Nanobody recognition of ribonuclease VapC1

The target is VapC1, a ribonuclease from Mycobacterium tuberculosis. The site is a mostly helical surface, bordered by a short strand and loops, where aromatic and aliphatic side chains lie among charged ones.

Target sequence: MDECVVDAAAVVDALAGKGASAIVLRGLLKESISNAPHLLDAEVGHALRRAVLSDEISEEQARAALDALPYLIDNRYPHSPRLIEYTWQLRHNVTFYDALYVALATALDVPLLTGDSRLAAAPGLPCEIKLVR

Starting binder, a nanobody of 123 residues: QVQLQESGGGLVQPGGSLRLSCAASGDTFSKLIMGWYRQAPGHQRELVAVKFRLYGTIYTESVKGRFTISRDNARKMVYLQMNSLKPEDTAVYYCNAFILSGARLRVEEYDYWGQGTQVTVSS

The two are predicted to dock like this:
Amino acid sequence: MDECVVDAAAVVDALAGKGASAIVLRGLLKESISNAPHLLDAEVGHALRRAVLSDEISEEQARAALDALPYLIDNRYPHSPRLIEYTWQLRHNVTFYDALYVALATALDVPLLTGDSRLAAAPGLPCEIKLVR
Amino acid sequence: QVQLQESGGGLVQPGGSLRLSCAASGDTFSKLIMGWYRQAPGHQRELVAVKFRLYGTIYTESVKGRFTISRDNARKMVYLQMNSLKPEDTAVYYCNAFILSGARLRVEEYDYWGQGTQVTVSS
């Protein structure tokens, strides 16, 4: 896999996870060109906030993850009218947030890297899904 | 640069079929996302179908099961097979070619449009 789109759950796992999937994800992202919509940064920040407030991670771990995030993902994409148009067409298949990542992966003609088995199992998606758990 | 020329429009009865063709000229056809859009009088232009390079196809909901987009990379052609046509399908149909590319500091989008071909489904 030379290039991918990566979703927020996978990025949080890569940045702050301690299991086997985190190790695999960090390796995959190191060896590939990674892409995401700008939404990624807000979703990662939100997930880290929740993890700190629920005592799943320390404030120091969340800060380290936030500091690393700009360097983990190579390319960021605005939510242009064309991307939103593609995203909207997928509204019956997945949530709008998930559809944004799917639409970007489809438009770039690259796989979507995810840890979400529900997304990986969703029917009718126009891009390849690579599940890492 | 990409130039697009549509053909195959016309007048058809409800329930009939038409096949639209789009010839692309210029370099880089293999990088293009090819699509069909339509605009009826008094309405905004809407996506009908999009064919991506290697994966997947997107259709607007109202045409699913009735329309099929296909592409021939060797001939630089895109087709829209329209079956079970309805009066609501009456519109000017436009071929579109699109490229999305990205870099850390800026993203570039390139859009190319044909002149359009009229499809009329008379009741």

Numbering is sequential along each chain and follows no antibody scheme. At the start, the binder's CDR1 loop touches target A107, CDR2 reaches from target Y86 to D109, and CDR3 covers target Y77 and R82, with framework residues also meeting the helix that bears Y86. All structures here are modeled, and every statement about binding is a prediction drawn from them, not a measurement. Each step edits the current lead, the best binder so far.

1. The first step changes I to F at position 33 in CDR1 and T to A at position 57 in CDR2. I33 rests against target A107, while T57 only grazes target P126. Predicted target engagement is greatly reduced relative to the starting design, which stays the lead. The variant cannot be placed reliably on the target. A phenyl ring may be too bulky at 33, but the edits are not tested separately.

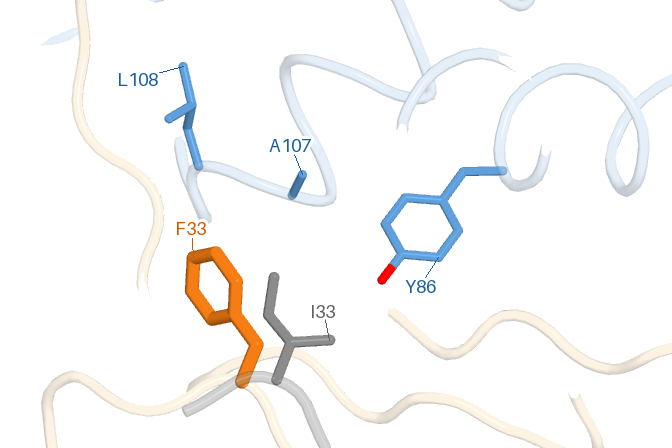
I to F at position 33 beside target Y86, A107 and L108, with the old side chain gray, the new one orange and target residues blue. In every panel, a dashed line is a polar contact in that particular model; the text goes by what most predictions agree on, which may be fewer bonds.

2. Next come R to S at position 53 in CDR2 and N to K at position 96 in CDR3. R53 forms a salt bridge with target D109, and N96 hydrogen-bonds to target R82. Predicted binding moves sharply downward, and both edits are dropped. No dependable complex emerges. Plausibly, the pair removes an attraction at D109 while bringing a positive lysine up to the positive R82.

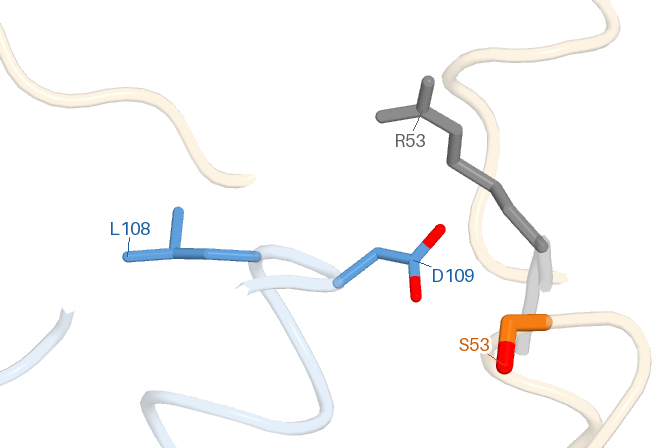
R to S at position 53, with target L108 and D109.

3. This step changes G to V at position 56, where CDR2 brushes target P126. Computed affinity shows no real departure from the current lead, so glycine stays. Valine lies against P126, but the binder shifts: its I33 trades target A107 for Y86 and T106, and its L47 leaves target E85 and Y86. Gains and losses seem to cancel.

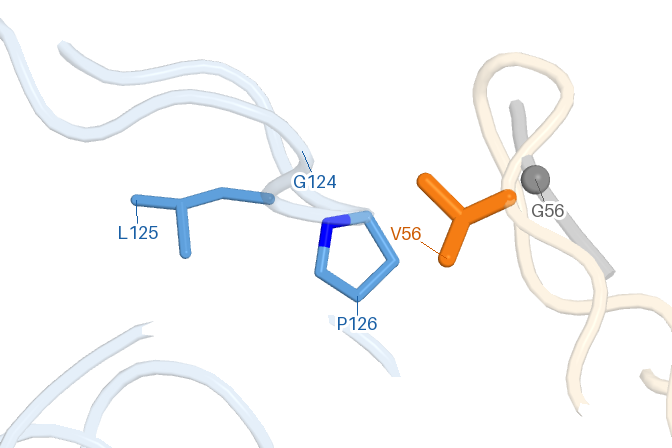
G to V at position 56, with target G124, L125 and P126 and the old binder laid onto the new pose.

4. The edits are I to Y at position 58 in CDR2 and, in CDR3, F to M at position 98, G to V at position 102 and A to S at position 103. I58 contacts target Y86 and Q89, and F98 target R82 and Y86. G102 and A103 skim the target strand around N75. Predicted affinity for this variant goes far down, and the lead is unchanged. Without a trustworthy model of the complex, no single edit can be blamed, though disturbed packing around Y86 is a possible cause.

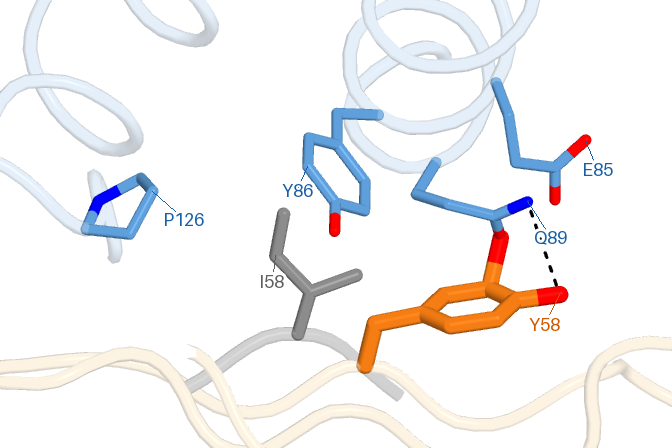
I to Y at position 58, with target E85, Y86, Q89 and P126.

5. A lone edit, I to N at position 33, replaces the CDR1 side chain that sits on target A107. The variant's affinity is expected to sink far below the current lead, so isoleucine remains. No convincing bound arrangement is found. Asparagine is similar in size but polar, which suggests that this spot needs a nonpolar partner for the methyl group of A107.

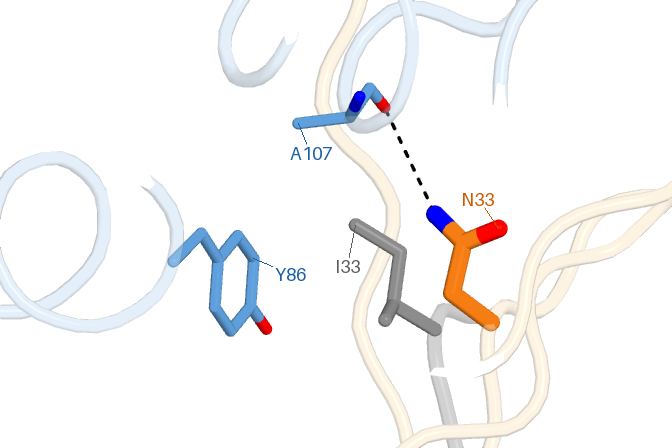
I to N at position 33, with target Y86 and A107.

6. In CDR2, L to G at position 54 removes a side chain lying against target D109. Predicted binding goes up, and the variant becomes the current lead. Glycine hardly meets D109, and the binder loses its R53 salt bridge and N96 hydrogen bond. However, its L105 gains a backbone hydrogen bond to target N75, its V107 also meets N75, and its D111 settles against target R82. Leucine is a poor companion for a carboxylate, and its removal may let CDR3 seat better.

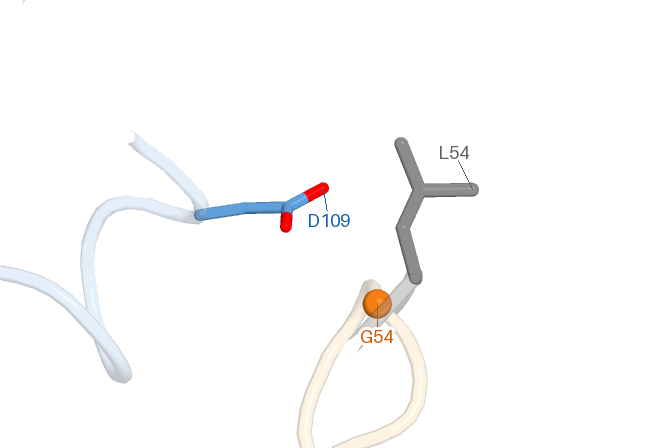
L to G at position 54, with target D109.

7. In CDR3, L to A at position 100 shortens a side chain that contacts target Y77 and L108. The modeled effect is much weaker engagement than the current lead, which is retained. Alanine makes no lasting contact, binder R104 loses its salt bridge to target D74, and binder L105 loses its bond to target N75. In this version of the loop, leucine appears to hold its neighbors in place.

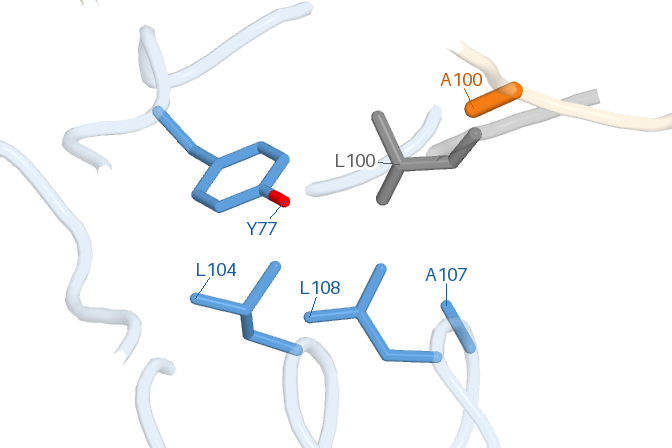
L to A at position 100, with target Y77, L104, A107 and L108.

8. The edit is A to E at position 103, a CDR3 residue with a backbone hydrogen bond to target N75. The predicted direction for binding is downward, and the edit is set aside. Glutamate only grazes N75, and binder R104 and L105 again lose their links to target D74 and N75. The larger, charged side chain probably unsettles a stretch of loop that here lies close to the target.

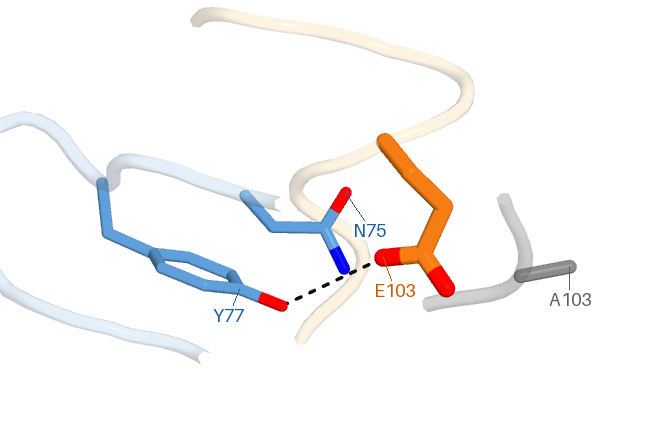
A to E at position 103, with target N75 and Y77 and the old binder laid onto the new pose.

9. This step combines I to Y at position 33 with three CDR3 edits: F to N at position 98, R to L at position 104 and V to W at position 107. I33 touches target A107, F98 touches target R82 and Y86, R104 pairs with target D74, and V107 lies on target N75 and Y77. Computed affinity shows a steep decline from the current lead, and nothing is kept. The binding mode is too uncertain to read. Losing an aromatic contact and a salt bridge while adding bulky rings offers several possible causes.

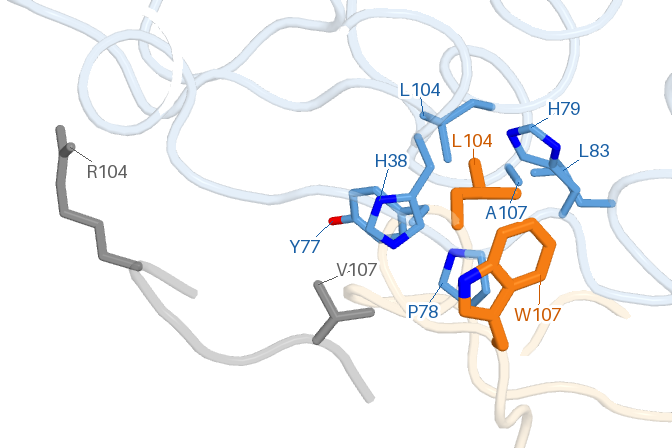
R to L at position 104 and V to W at position 107, laid onto the earlier pose, with target H38, Y77, P78, H79, L83, L104 and A107.

10. The edits are I to M at position 58 in CDR2 and G to A at position 102 in CDR3. I58 contacts target Y86 and Q89, while G102 skims target E3, N75 and Y77. Predicted affinity goes up, and both edits enter the lead. M58 keeps the old contacts and reaches target L90, and A102 rests on Y77. Binder I33, Y37 and L100 gain packing against target Y86, R82 and L104 respectively, while the hydrogen bond to target E85 and the salt bridge to target D74 disappear. Broader packing seems to outweigh the polar losses, though neither edit can be credited alone.

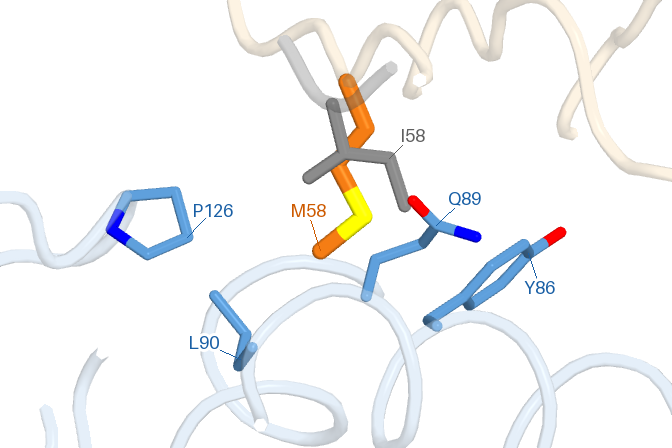
I to M at position 58, with target Y86, Q89, L90 and P126.

11. This step spans all three loops: L to Y at position 32, G to A at position 56, L to A at position 100 and A to E at position 103. L32 and G56 have no persistent target contact, L100 touches target Y77, L104, A107 and L108, and A103 brushes target P78. The variant's affinity is expected to rise above the current lead, and all four edits are carried forward. A56 meets target P126 and A100 retains Y77, while Y32 and E103 hold no stable contact. The edits at 100 and 103 were each unfavorable earlier, but may cost less now that A102 rests on Y77 and the D74 salt bridge is already gone. The contacts do not fully explain the gain.

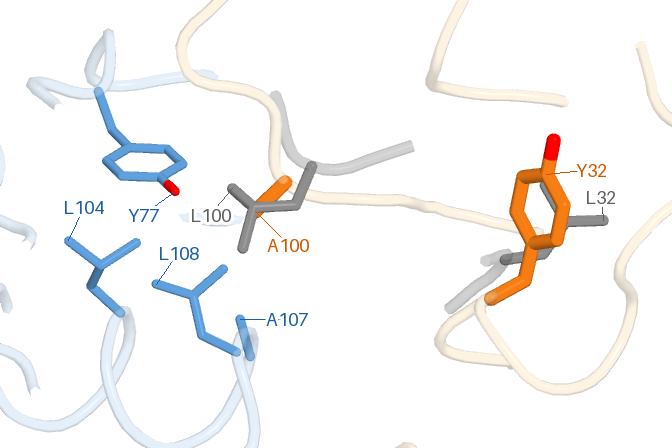
L to A at position 100 and L to Y at position 32, with target Y77, L104, A107 and L108.

12. CDR2 receives F to L at position 52, R to Y at position 53, A to S at position 56 and Y to F at position 59. F52 spans target Y86, T106 and A107, and R53 hydrogen-bonds to the backbone of target L108. A56 sits on target P126, and Y59 grazes target Q89. Predicted binding goes down a long way, and the lead stands. L52 reaches only T106, Y53 lies on target A107 and D109 without the hydrogen bond, S56 scarcely meets P126, and F59 still grazes Q89. Binder M58 and F98 lose target L90 and S80 respectively. Thinner packing around Y86 is a likely contributor.

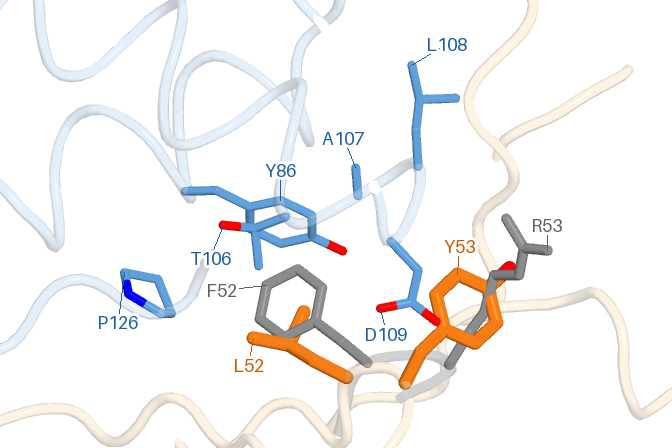
R to Y at position 53 and F to L at position 52, with target Y86, T106, A107, L108, D109 and P126.

13. The edits are G to N at position 54 and Y to S at position 59 in CDR2, with F to L at position 98 and D to W at position 111 in CDR3. G54 and Y59 lightly touch target D109 and Q89 respectively. F98 covers target S80, R82 and Y86, and D111 forms a salt bridge with R82. Modeled engagement is greatly reduced relative to the current lead, and the edits are discarded. No reliable placement results, perhaps because R82 loses both an aromatic neighbor and its countercharge.

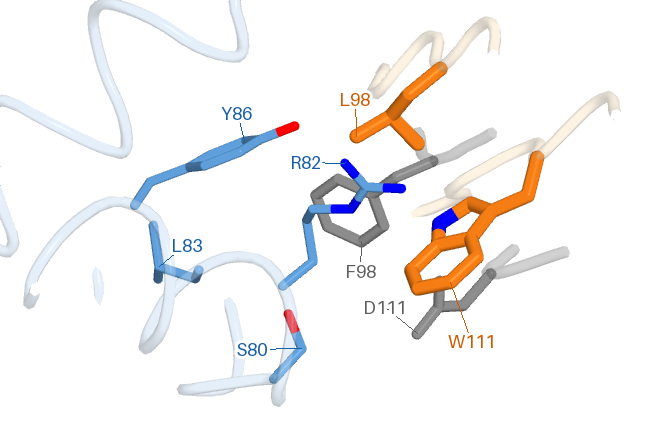
F to L at position 98 and D to W at position 111, with target S80, R82, L83 and Y86.

14. CDR2 takes R to K at position 53 and G to M at position 54, and CDR3 takes F to I at position 98 and S to N at position 101. R53 bonds to the backbone of target L108, and F98 covers target S80, R82 and Y86. G54 skims target D109, and S101 target Y77 and P78. Predicted binding moves steeply downward, leaving the lead as it is. None of the new side chains makes more than glancing contact. The binder shifts, bringing its L105 onto target A107 and L108 and its R106 onto Y77, while its I33 and A100 lose their packing. Branched isoleucine may be a poor substitute for the flat ring at 98, although that edit is not isolated.

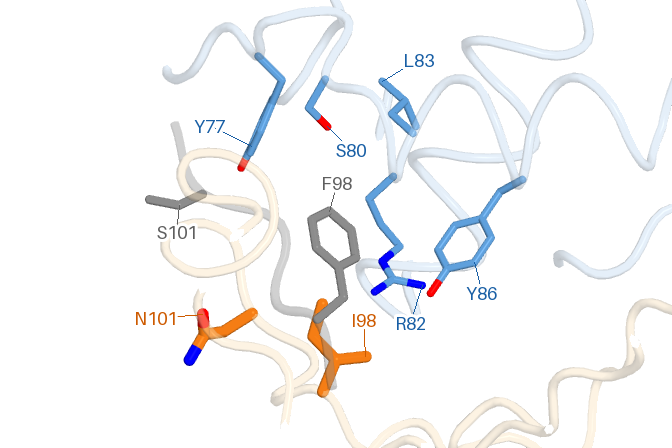
F to I at position 98 and S to N at position 101, with target Y77, S80, R82, L83 and Y86.

15. The edit is Y to P at position 55, a CDR2 residue with no consistent target contact in the current lead. Computed affinity shows no clear departure from the lead, which keeps tyrosine. Proline just brushes target D109. By this stage the position apparently contributes little and tolerates a more constrained backbone.

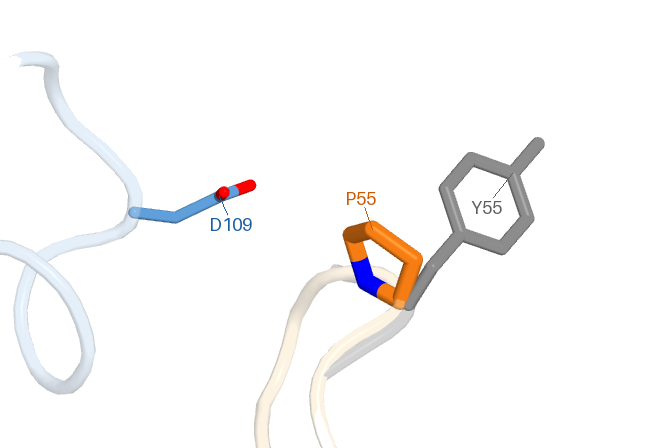
Y to P at position 55, with target D109.

The best design overall comes from step 11 and is predicted to bind far better than the start. It carries G54 from step 6, M58 and A102 from step 10, and Y32, A56, A100 and E103 from step 11, and its interface is modeled with confidence.

Final sequence: QVQLQESGGGLVQPGGSLRLSCAASGDTFSKYIMGWYRQAPGHQRELVAVKFRGYATMYTESVKGRFTISRDNARKMVYLQMNSLKPEDTAVYYCNAFIASAERLRVEEYDYWGQGTQVTVSS

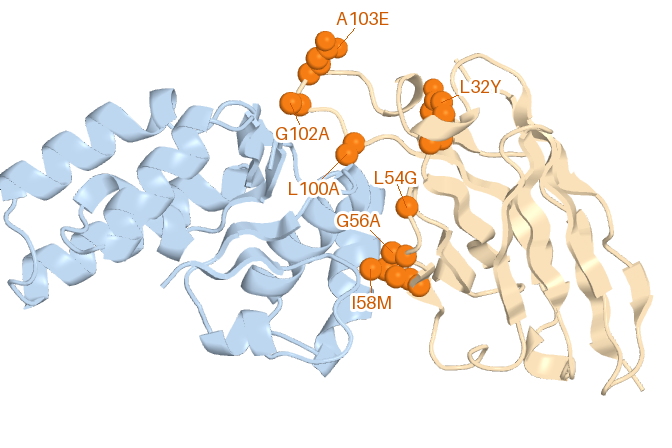
The final complex, with the target pale blue, the binder pale orange and side chains that differ from the start as orange spheres.

Against VapC1, the predictions favor a nonpolar collar around target Y86, formed by binder I33, L47, V50, F52, M58 and F98. That means an aliphatic side chain at 33 and, on the evidence of combined edits only, aromatic rings at 52 and 98 and a long, flexible side chain at 58. Target R82 is the other focus, met by the rings of binder Y37, F98 and W113 and the negative charge of binder D111. Binder R53 adds a hydrogen bond to the backbone of target L108.

At the rim, the predictions favor small binder residues: glycine at 54 and, alongside other edits, alanine at 56 and 102 against target P126 and Y77. Alanine at 100 and glutamate at 103 are accepted only in the later combination. The things to avoid are a polar residue at 33, probably a bulky ring there too, and sets of edits that strip binder F52, R53, F98 or D111 from the interface.